Engineer: One glutamate on a strand of the target, an ester cyclase from Haloferacaceae, meets all three CDRs of our nanobody in the starting model.

The target is: MTETTVTKHEQAMSDYLALWHGEFSKIDVLSDSFVAYEPSAPGGEVRGPDAFEAYVRQLRTAFPDFTITPEAALEGEEIVMTEWTGTGTHEGEFNGLSPTGRTFEHRGMSKFVIEDGEIQEERMYYDPREIAEQLGFLEE

The starting nanobody is: EVQLVESGGGLVQAGESLRLSCAASGSISSFSEVGWYRQPPGKQREGVAAILKWNYIIYAESVKGRFAISKANAKNTVYLQMNSLRPEDTAVYYCKVWKNLRDYWGQGTQVTVSS

The predicted pose of the binder on its target:
């Protein structure tokens, strides 16, 4: 049995990756009720496509080379589970902090809920202190 | 361990095309990223193109519209079609794959574009 060509969620996930890389023409992949549970966001979440775009633009101002590399994925009917690596260089102001010029590399996992080709939710699991440590913001 | 062998480099005139190939010793469908980097004379290595999961493709701005990355999973091969070549594309081109938080690199193939 051949299982290698296109998965049910390939276009939605590809469009979502495009958003994190600054290609906001793909914003319609997000439902109007979309929510990202993002540990680094104020309040731990970003609600709706407009807020998500603003959040990512701010992130990419601070880390212009920010990249998400999906490492593994398990795809169910309406759920996608991922493991990913995120990288960036601190070249702009982030959360009131002046740029350090340092890089970070960290890993996390996410659960996506996808209905009819639109992403309803991403819940991210990672430790944001790893980023702070690598950028030099944690004290001993 | 993954081994990568590039081929297809050479000397060409500006405006001509080349196609690079990279043969991998393992299944390329298992890689989180497959891509091409280049090192121009006297400069640091820079990214050219990459394919991520879900066939998301990234290009360097300087090559968009001229270069096309593709892969053939059945042949364990990654390609870089380079059209409308310019002298500034002169570089050693490296195939790279990413798996389990590790980079694997080929030995490189020279591309020289004369004016």
């Amino acid at each position: 049995m051949t299982e290698t060509t296109v998965t049910k969620h390939e276009q939605a996930m590809s469009d979502y990756l495009a958003l994190w890389h600054g290609e906001f023409s793909k914003i319609d992949v997000l439902s109007d009720s979309f929510v990202a549970y993002e540990p680094s966001a104020p309040g731990g979440e970003v609600r709706g496509p407009d807020a998500f775009e603003a959040y990512v633009r701010q992130l990419r101002t601070a880390f212009p080379d920010f990249t998400i590399t999906p490492e593994a994925a398990l795809e169910g009917e309406e759920i996608v589970m991922t493991e990913w690596t995120g990288t960036g260089t601190h070249e702009g102001e982030f959360n009131g902090l002046s740029p350090t010029g340092r890089t970070f590399e960290h890993r996390g996992m996410s659960k996506f809920v996808i209905e009819d080709g639109e992403i309803q939710e991403e819940r991210m699991y990672y430790d944001p202190r790893e980023i702070a440590e690598q950028l030099g913001f944690l004290e001993e | 361990e993954v081994q990568l062998v590039e081929s297809g480099g050479g000397l060409v005139q500006a405006g001509e095309s080349l196609r690079l190939s990279c043969a991998a010793s393992g299944s390329i469908s298992s890689f989180s990223e497959v891509g091409w980097y280049r090192q121009p004379p006297g400069k640091q290595r820079e990214g050219v193109a990459a394919i991520l999961k879900w066939n998301y493709i990234i290009y360097a701005e300087s090559v968009k519209g001229r270069f096309a990355i593709s892969k053939a999973n059945a042949k364990n091969t990654v390609y870089l079609q380079m059209n409308s070549l310019r002298p500034e594309d002169t570089a050693v081109y490296y195939c790279k794959v990413w798996k389990n938080l590790r980079d694997y690199w080929g030995q490189g193939t020279q591309v020289t574009v004369s004016s």

What else forms the site?

Analyst: That residue is the target's Glu71. The nanobody's CDR2 lies between its strand and a helix carrying Leu17, Ala18 and His21. Numbering runs sequentially along each chain, with no antibody scheme. Every structure and outcome here comes from computation, with no assay behind it. Each mutant is compared with the parent, the best design so far.

Engineer: Is Tyr56Glu, in CDR2, predicted to improve on the parent?

Analyst: No, it is a large step backward. The binder's Tyr56 lies against the target's Leu17, Ala18 and His21 and hydrogen-bonds to Glu23. The mutant has no reliable placement, plausibly because it gives up the ring and brings negative charge near Glu23.

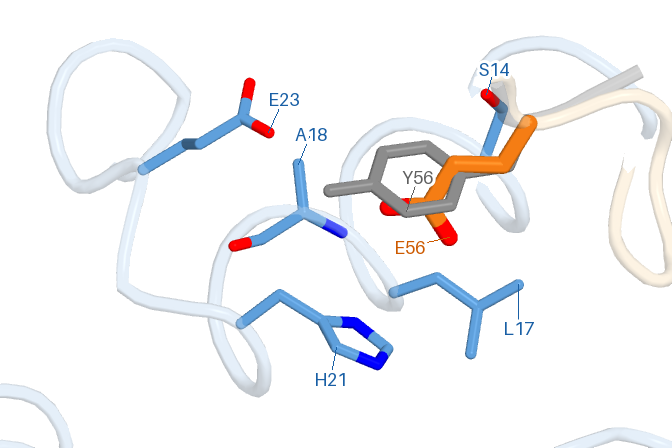
Tyr56Glu overlaid on the parent's pose near target Leu17, Ala18, His21 and Glu23, with the old side chain gray, the new one orange and target residues blue. The close-ups each come from a single predicted structure, whose polar contacts are dashed; the description keeps to bonds found in a majority of the models.

Engineer: Should Lys53Arg, also in CDR2, go into affinity maturation?

Analyst: It's optional, as predicted binding is about the same. Lysine rests along the target's Pro70, Glu71 and Ala72. Arginine keeps Pro70 and Ala72 and hydrogen-bonds to the Glu71 backbone, while the binder's Ser32 stops packing against Glu71. The changes may cancel, and Lys53 stays.

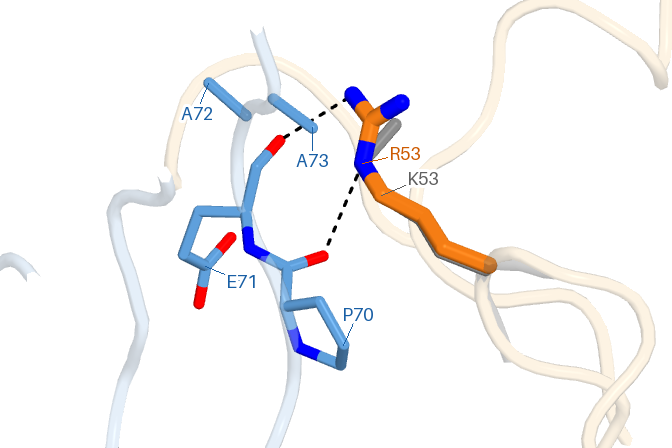
Lys53Arg beside target Pro70, Glu71 and Ala72.

Engineer: Gain, loss or no change from Ser32Ala in CDR1?

Analyst: A predicted gain, so it becomes the parent. Serine hydrogen-bonds to the target's Glu71, including its backbone, whereas alanine only packs against it. The contacts don't explain the gain, though a partly buried hydroxyl doesn't always repay the cost of shedding water.

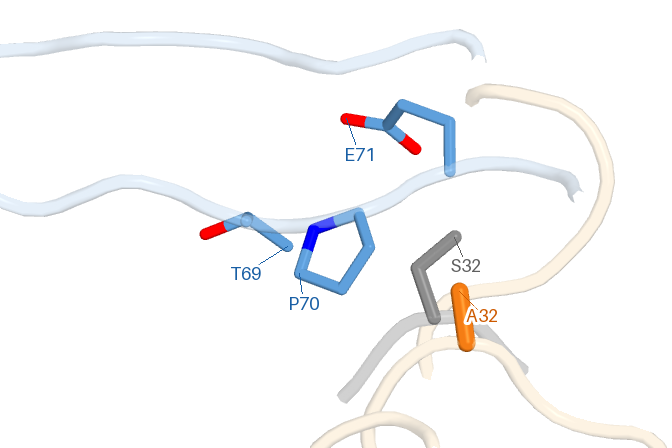
Ser32Ala beside target Thr69, Pro70 and Glu71.

Engineer: Should Leu52Trp in CDR2 be avoided?

Analyst: Yes, predicted binding drops sharply. Leucine sits against the target's Pro70, and with tryptophan no convincing complex emerges. The rigid double ring is probably too bulky there.

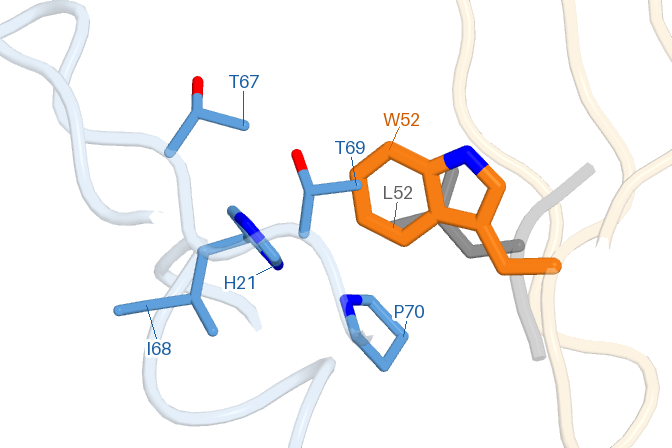
Leu52Trp near target His21, Ile68, Thr69 and Pro70.

Engineer: Would you expect Ser29Arg in CDR1 to loosen the binder's hold?

Analyst: No, the modelled hold is essentially unchanged. Neither side chain touches the target consistently, so the added charge seems to find no lasting partner. We keep serine.

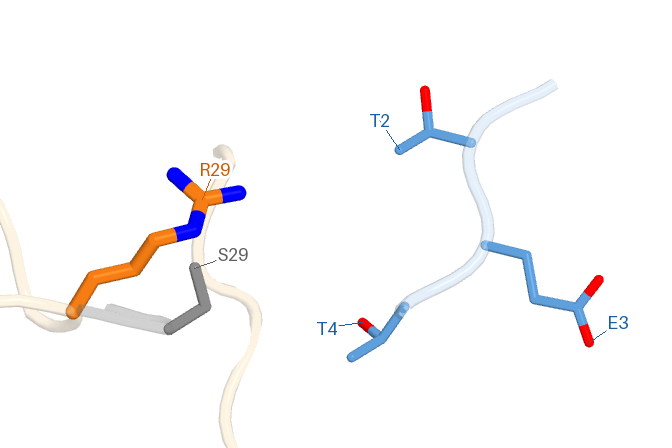
Ser29Arg with target Thr2, Glu3 and Thr4.

Engineer: Would Trp98Arg in CDR3 be expected to raise or lower binding?

Analyst: Raise it, by a large predicted margin. Tryptophan packs against the target's Glu71 and donates a hydrogen bond. Arginine keeps the packing and forms a salt bridge, and that pairing of opposite charges likely suits the carboxylate better. The parent now carries Ser32Ala/Trp98Arg.

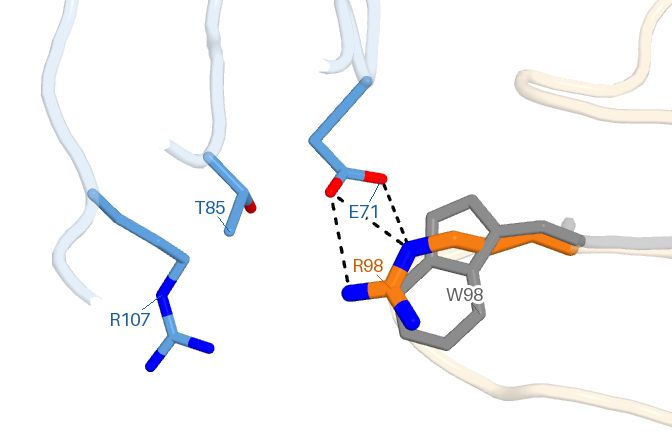
Trp98Arg with target Glu71, Thr85 and Arg107.

Engineer: Is Lys53Ile/Tyr56Gln an improvement in the predictions?

Analyst: No, it falls far behind. Ile53 keeps the target's Pro70 and Glu71 but loses Ala72. Gln56 touches Ser14 and Leu17 and hydrogen-bonds to His21, but gives up Ala18 and Glu23. Losing the ring may matter, though the two edits can't be separated.

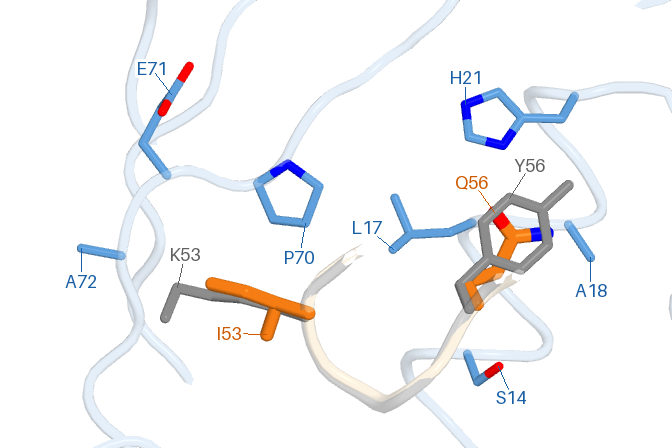
Lys53Ile/Tyr56Gln near target Ser14, Leu17, His21, Pro70 and Glu71.

Engineer: Does Tyr56Arg belong in the maturation round?

Analyst: No, it seems to undermine binding badly in the model. Arginine keeps the target's Leu17 and Ala18 and turns the hydrogen bond with Glu23 into a salt bridge, but loses His21. Since both charges fare poorly here, I infer that fitting a ring against the helix matters more than pairing with Glu23.

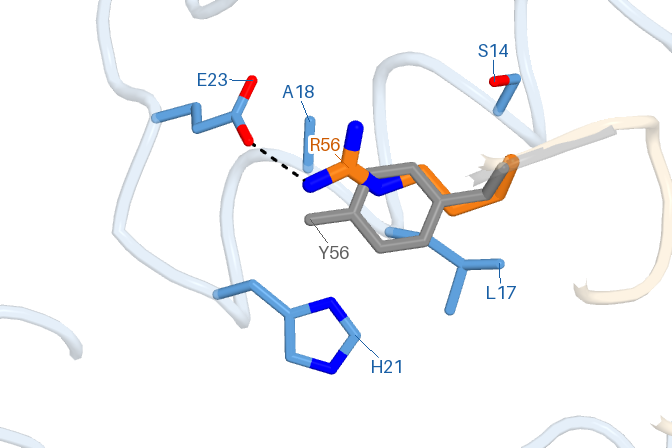
Tyr56Arg near target Leu17, Ala18, His21 and Glu23.

Engineer: Is Glu33Gln in CDR1 a gain, a loss or neither?

Analyst: No real change is predicted. Both side chains only graze the target's Thr69, so the charge probably matters little. Glu33 remains.

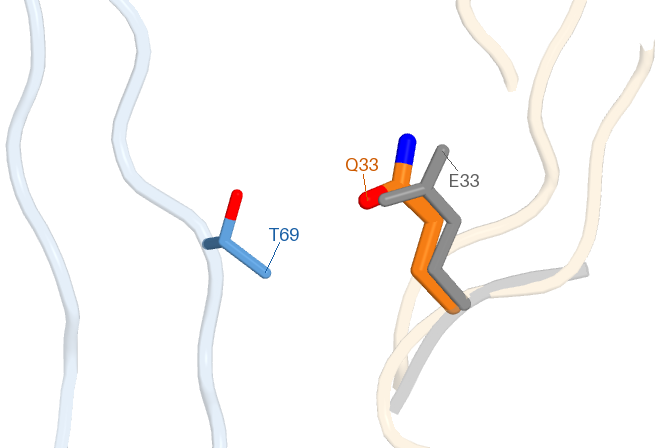
Glu33Gln beside target Thr69.

Engineer: Should we steer clear of Arg98Lys/Leu101Arg in CDR3?

Analyst: Yes, computed binding drops. Lys98 preserves the salt bridge to the target's Glu71. Leu101 packs against Glu71 and Arg107, while Arg101 adds a salt bridge to Glu71 and a hydrogen bond to Thr85 but puts positive charge beside Arg107. The binder's Tyr56 also stops packing against Glu23. Repulsion could contribute, but neither edit is tested alone.

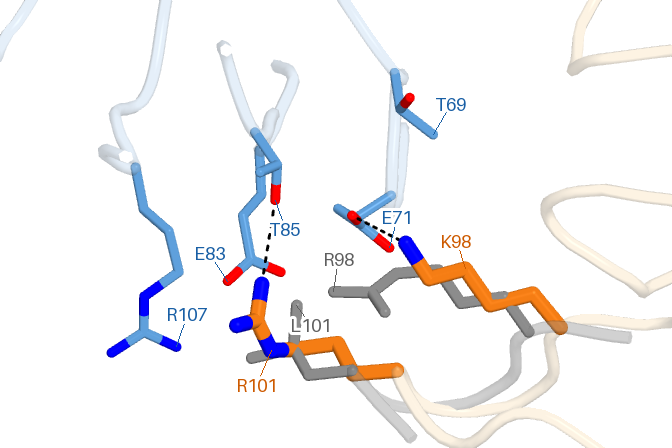
Arg98Lys/Leu101Arg near target Glu71, Thr85 and Arg107.

Engineer: Would you expect Lys53Tyr/Tyr56Leu to weaken the grip?

Analyst: Yes, the predicted grip is much looser. Tyr53 keeps the target's Pro70 and Ala72 but loses Glu71. Leu56 keeps Leu17 and Ala18 but loses His21 and Glu23. Hydrophobic contact alone may be too little at 56, although the edit at 53 could share the blame.

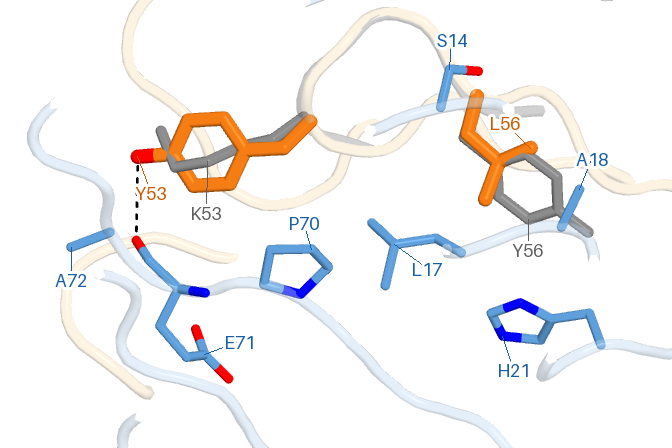
Lys53Tyr/Tyr56Leu near target Leu17, Ala18, His21, Pro70 and Ala72.

Engineer: Is Leu52Met/Tyr56His likely to raise or lower binding?

Analyst: Raise it, the predictions say, and both edits join the parent. Met52 keeps leucine's contacts with the target's Thr69 and Pro70 and also reaches His21 and Ile68. His56 stays on Leu17 and Ala18, packs against Ser14, and hydrogen-bonds to His21 and to Ser14, including its backbone. It leaves Glu23, which now forms a salt bridge with the binder's framework Lys64. A flexible chain and a compact polar ring may fit this surface better, but the credit belongs to the pair.

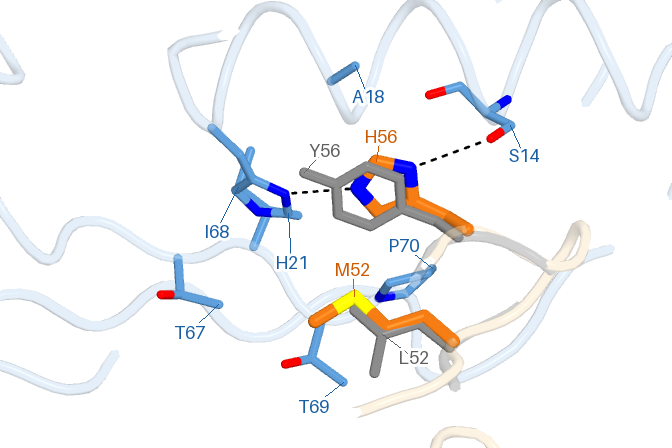
Leu52Met/Tyr56His near target Ser14, Ala18, His21, Ile68, Thr69 and Pro70.

Engineer: Is Lys53Trp/Asn55Thr, both in CDR2, predicted to beat the parent?

Analyst: No, it is a major setback, with no dependable pose. In the parent, Lys53 follows the target's strand from Pro70 to Ala72, and Asn55 hydrogen-bonds to Glu10. Added bulk, loss of that bond or an altered loop shape could each be responsible.

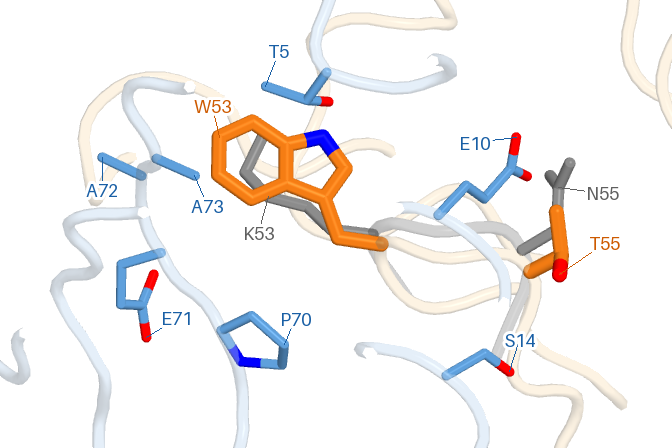
Lys53Trp/Asn55Thr near target Glu10, Pro70, Glu71 and Ala72.

Engineer: Should Lys53Leu go into the maturation round?

Analyst: It's optional, since modelled binding hardly moves. Leucine keeps the target's Pro70 and Ala72 and loses Glu71, while the binder's Asn55 gains packing against Glu10. That suggests the positive charge at 53 is dispensable. The parent keeps lysine.

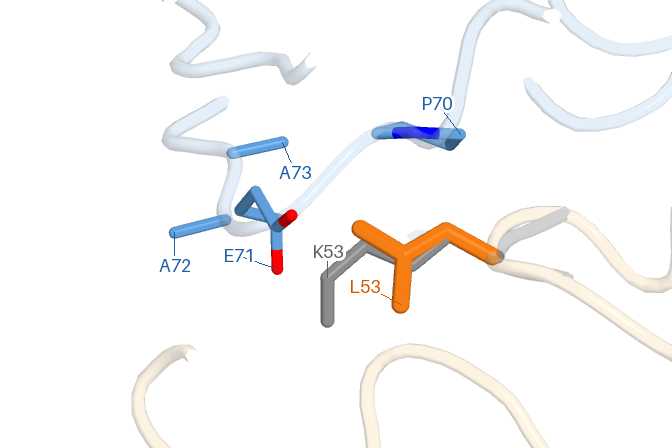
Lys53Leu beside target Pro70, Glu71 and Ala72.

Engineer: Gain, loss or no change from Trp54Phe in CDR2?

Analyst: No change to speak of in the prediction. Tryptophan nestles among the target's Glu10, Met13, Ser14, Leu17, Pro70, Ala73 and Thr82 and hydrogen-bonds to Glu75. Phenylalanine loses Ser14, Leu17 and that bond but keeps the rest, and the binder's Asn55 again packs against Glu10. Filling the core of this pocket seems sufficient. Trp54 stays.

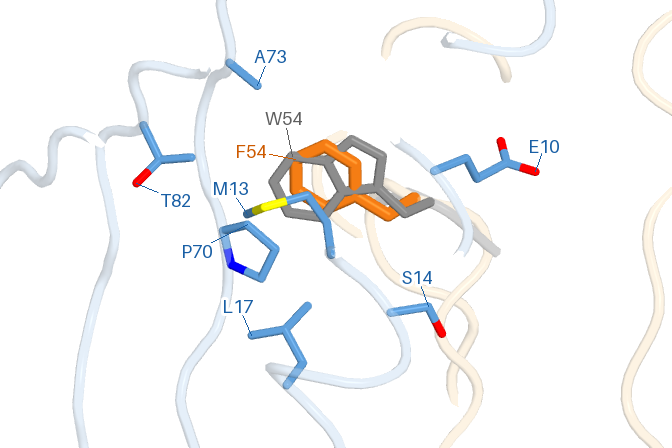
Trp54Phe among target Glu10, Met13, Pro70, Ala73 and Thr82.

Engineer: Is Trp54Asn one to avoid?

Analyst: Yes, predicted binding falls steeply, and the binder finds no trustworthy position. A small polar side chain probably cannot cover the target's Met13, Pro70 and Ala73 as either aromatic residue does.

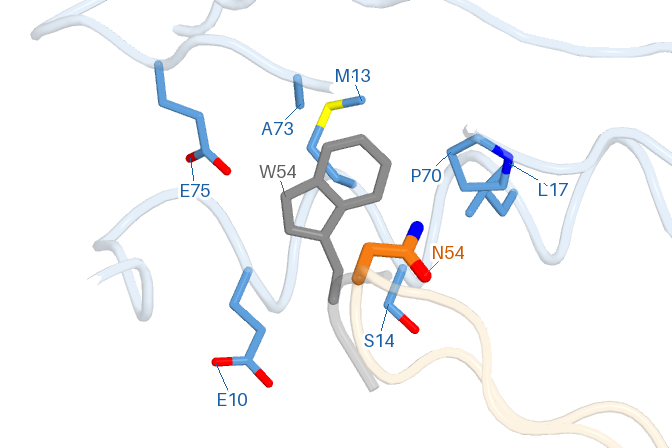
Trp54Asn overlaid on the parent's pose near target Met13, Leu17, Pro70, Ala73 and Glu75.

Engineer: Would you expect Leu101Met in CDR3 to loosen the hold?

Analyst: No, the computed hold is about the same. Methionine keeps leucine's contacts with the target's Glu71 and Arg107 and adds Glu83, to no evident benefit. Either nonpolar chain seems to serve, so Leu101 stays.

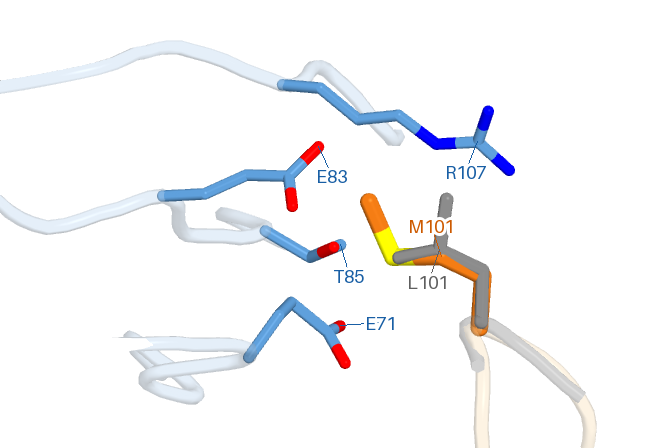
Leu101Met near target Glu71, Glu83 and Arg107.

Engineer: Which design comes out best overall?

Analyst: The one carrying Ser32Ala/Leu52Met/Tyr56His/Trp98Arg. It is predicted to bind far better than the start, with a confidently modelled interface.

Its sequence is: EVQLVESGGGLVQAGESLRLSCAASGSISSFAEVGWYRQPPGKQREGVAAIMKWNHIIYAESVKGRFAISKANAKNTVYLQMNSLRPEDTAVYYCKVRKNLRDYWGQGTQVTVSS

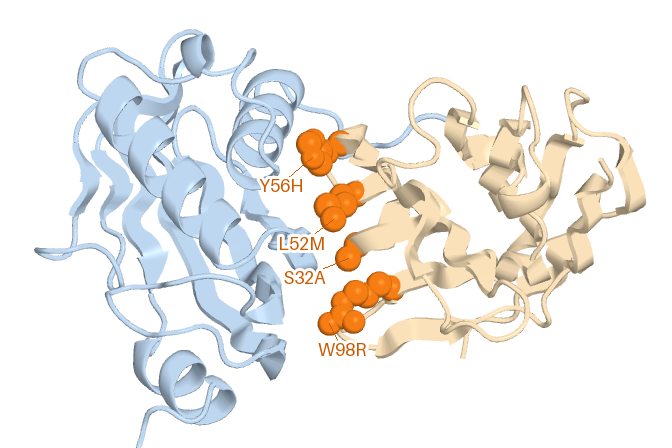
The whole final complex, with the target pale blue, the binder pale orange and side chains that differ from the start as orange spheres.

Engineer: So what does this target want from a binder?

Analyst: The predictions favor an aromatic residue at binder position 54, tryptophan or phenylalanine, in the pocket around the target's Met13, Pro70 and Ala73. At 56 they favor a ring that can hydrogen-bond along the helix, with histidine doing best alongside a flexible Met52. Around the target's Glu71, they favor arginine at 98 for a salt bridge, a small alanine at 32, and leucine or methionine at 101. Binder position 53 accepts lysine, arginine or leucine, and the edits at 29 and 33 make little difference.

They disfavor tryptophan at 52, asparagine at 54, and glutamate or arginine at 56. With less certainty, because the edits come in pairs, they also argue against glutamine or leucine at 56, Lys53Trp/Asn55Thr, and arginine at 101 beside the target's Arg107.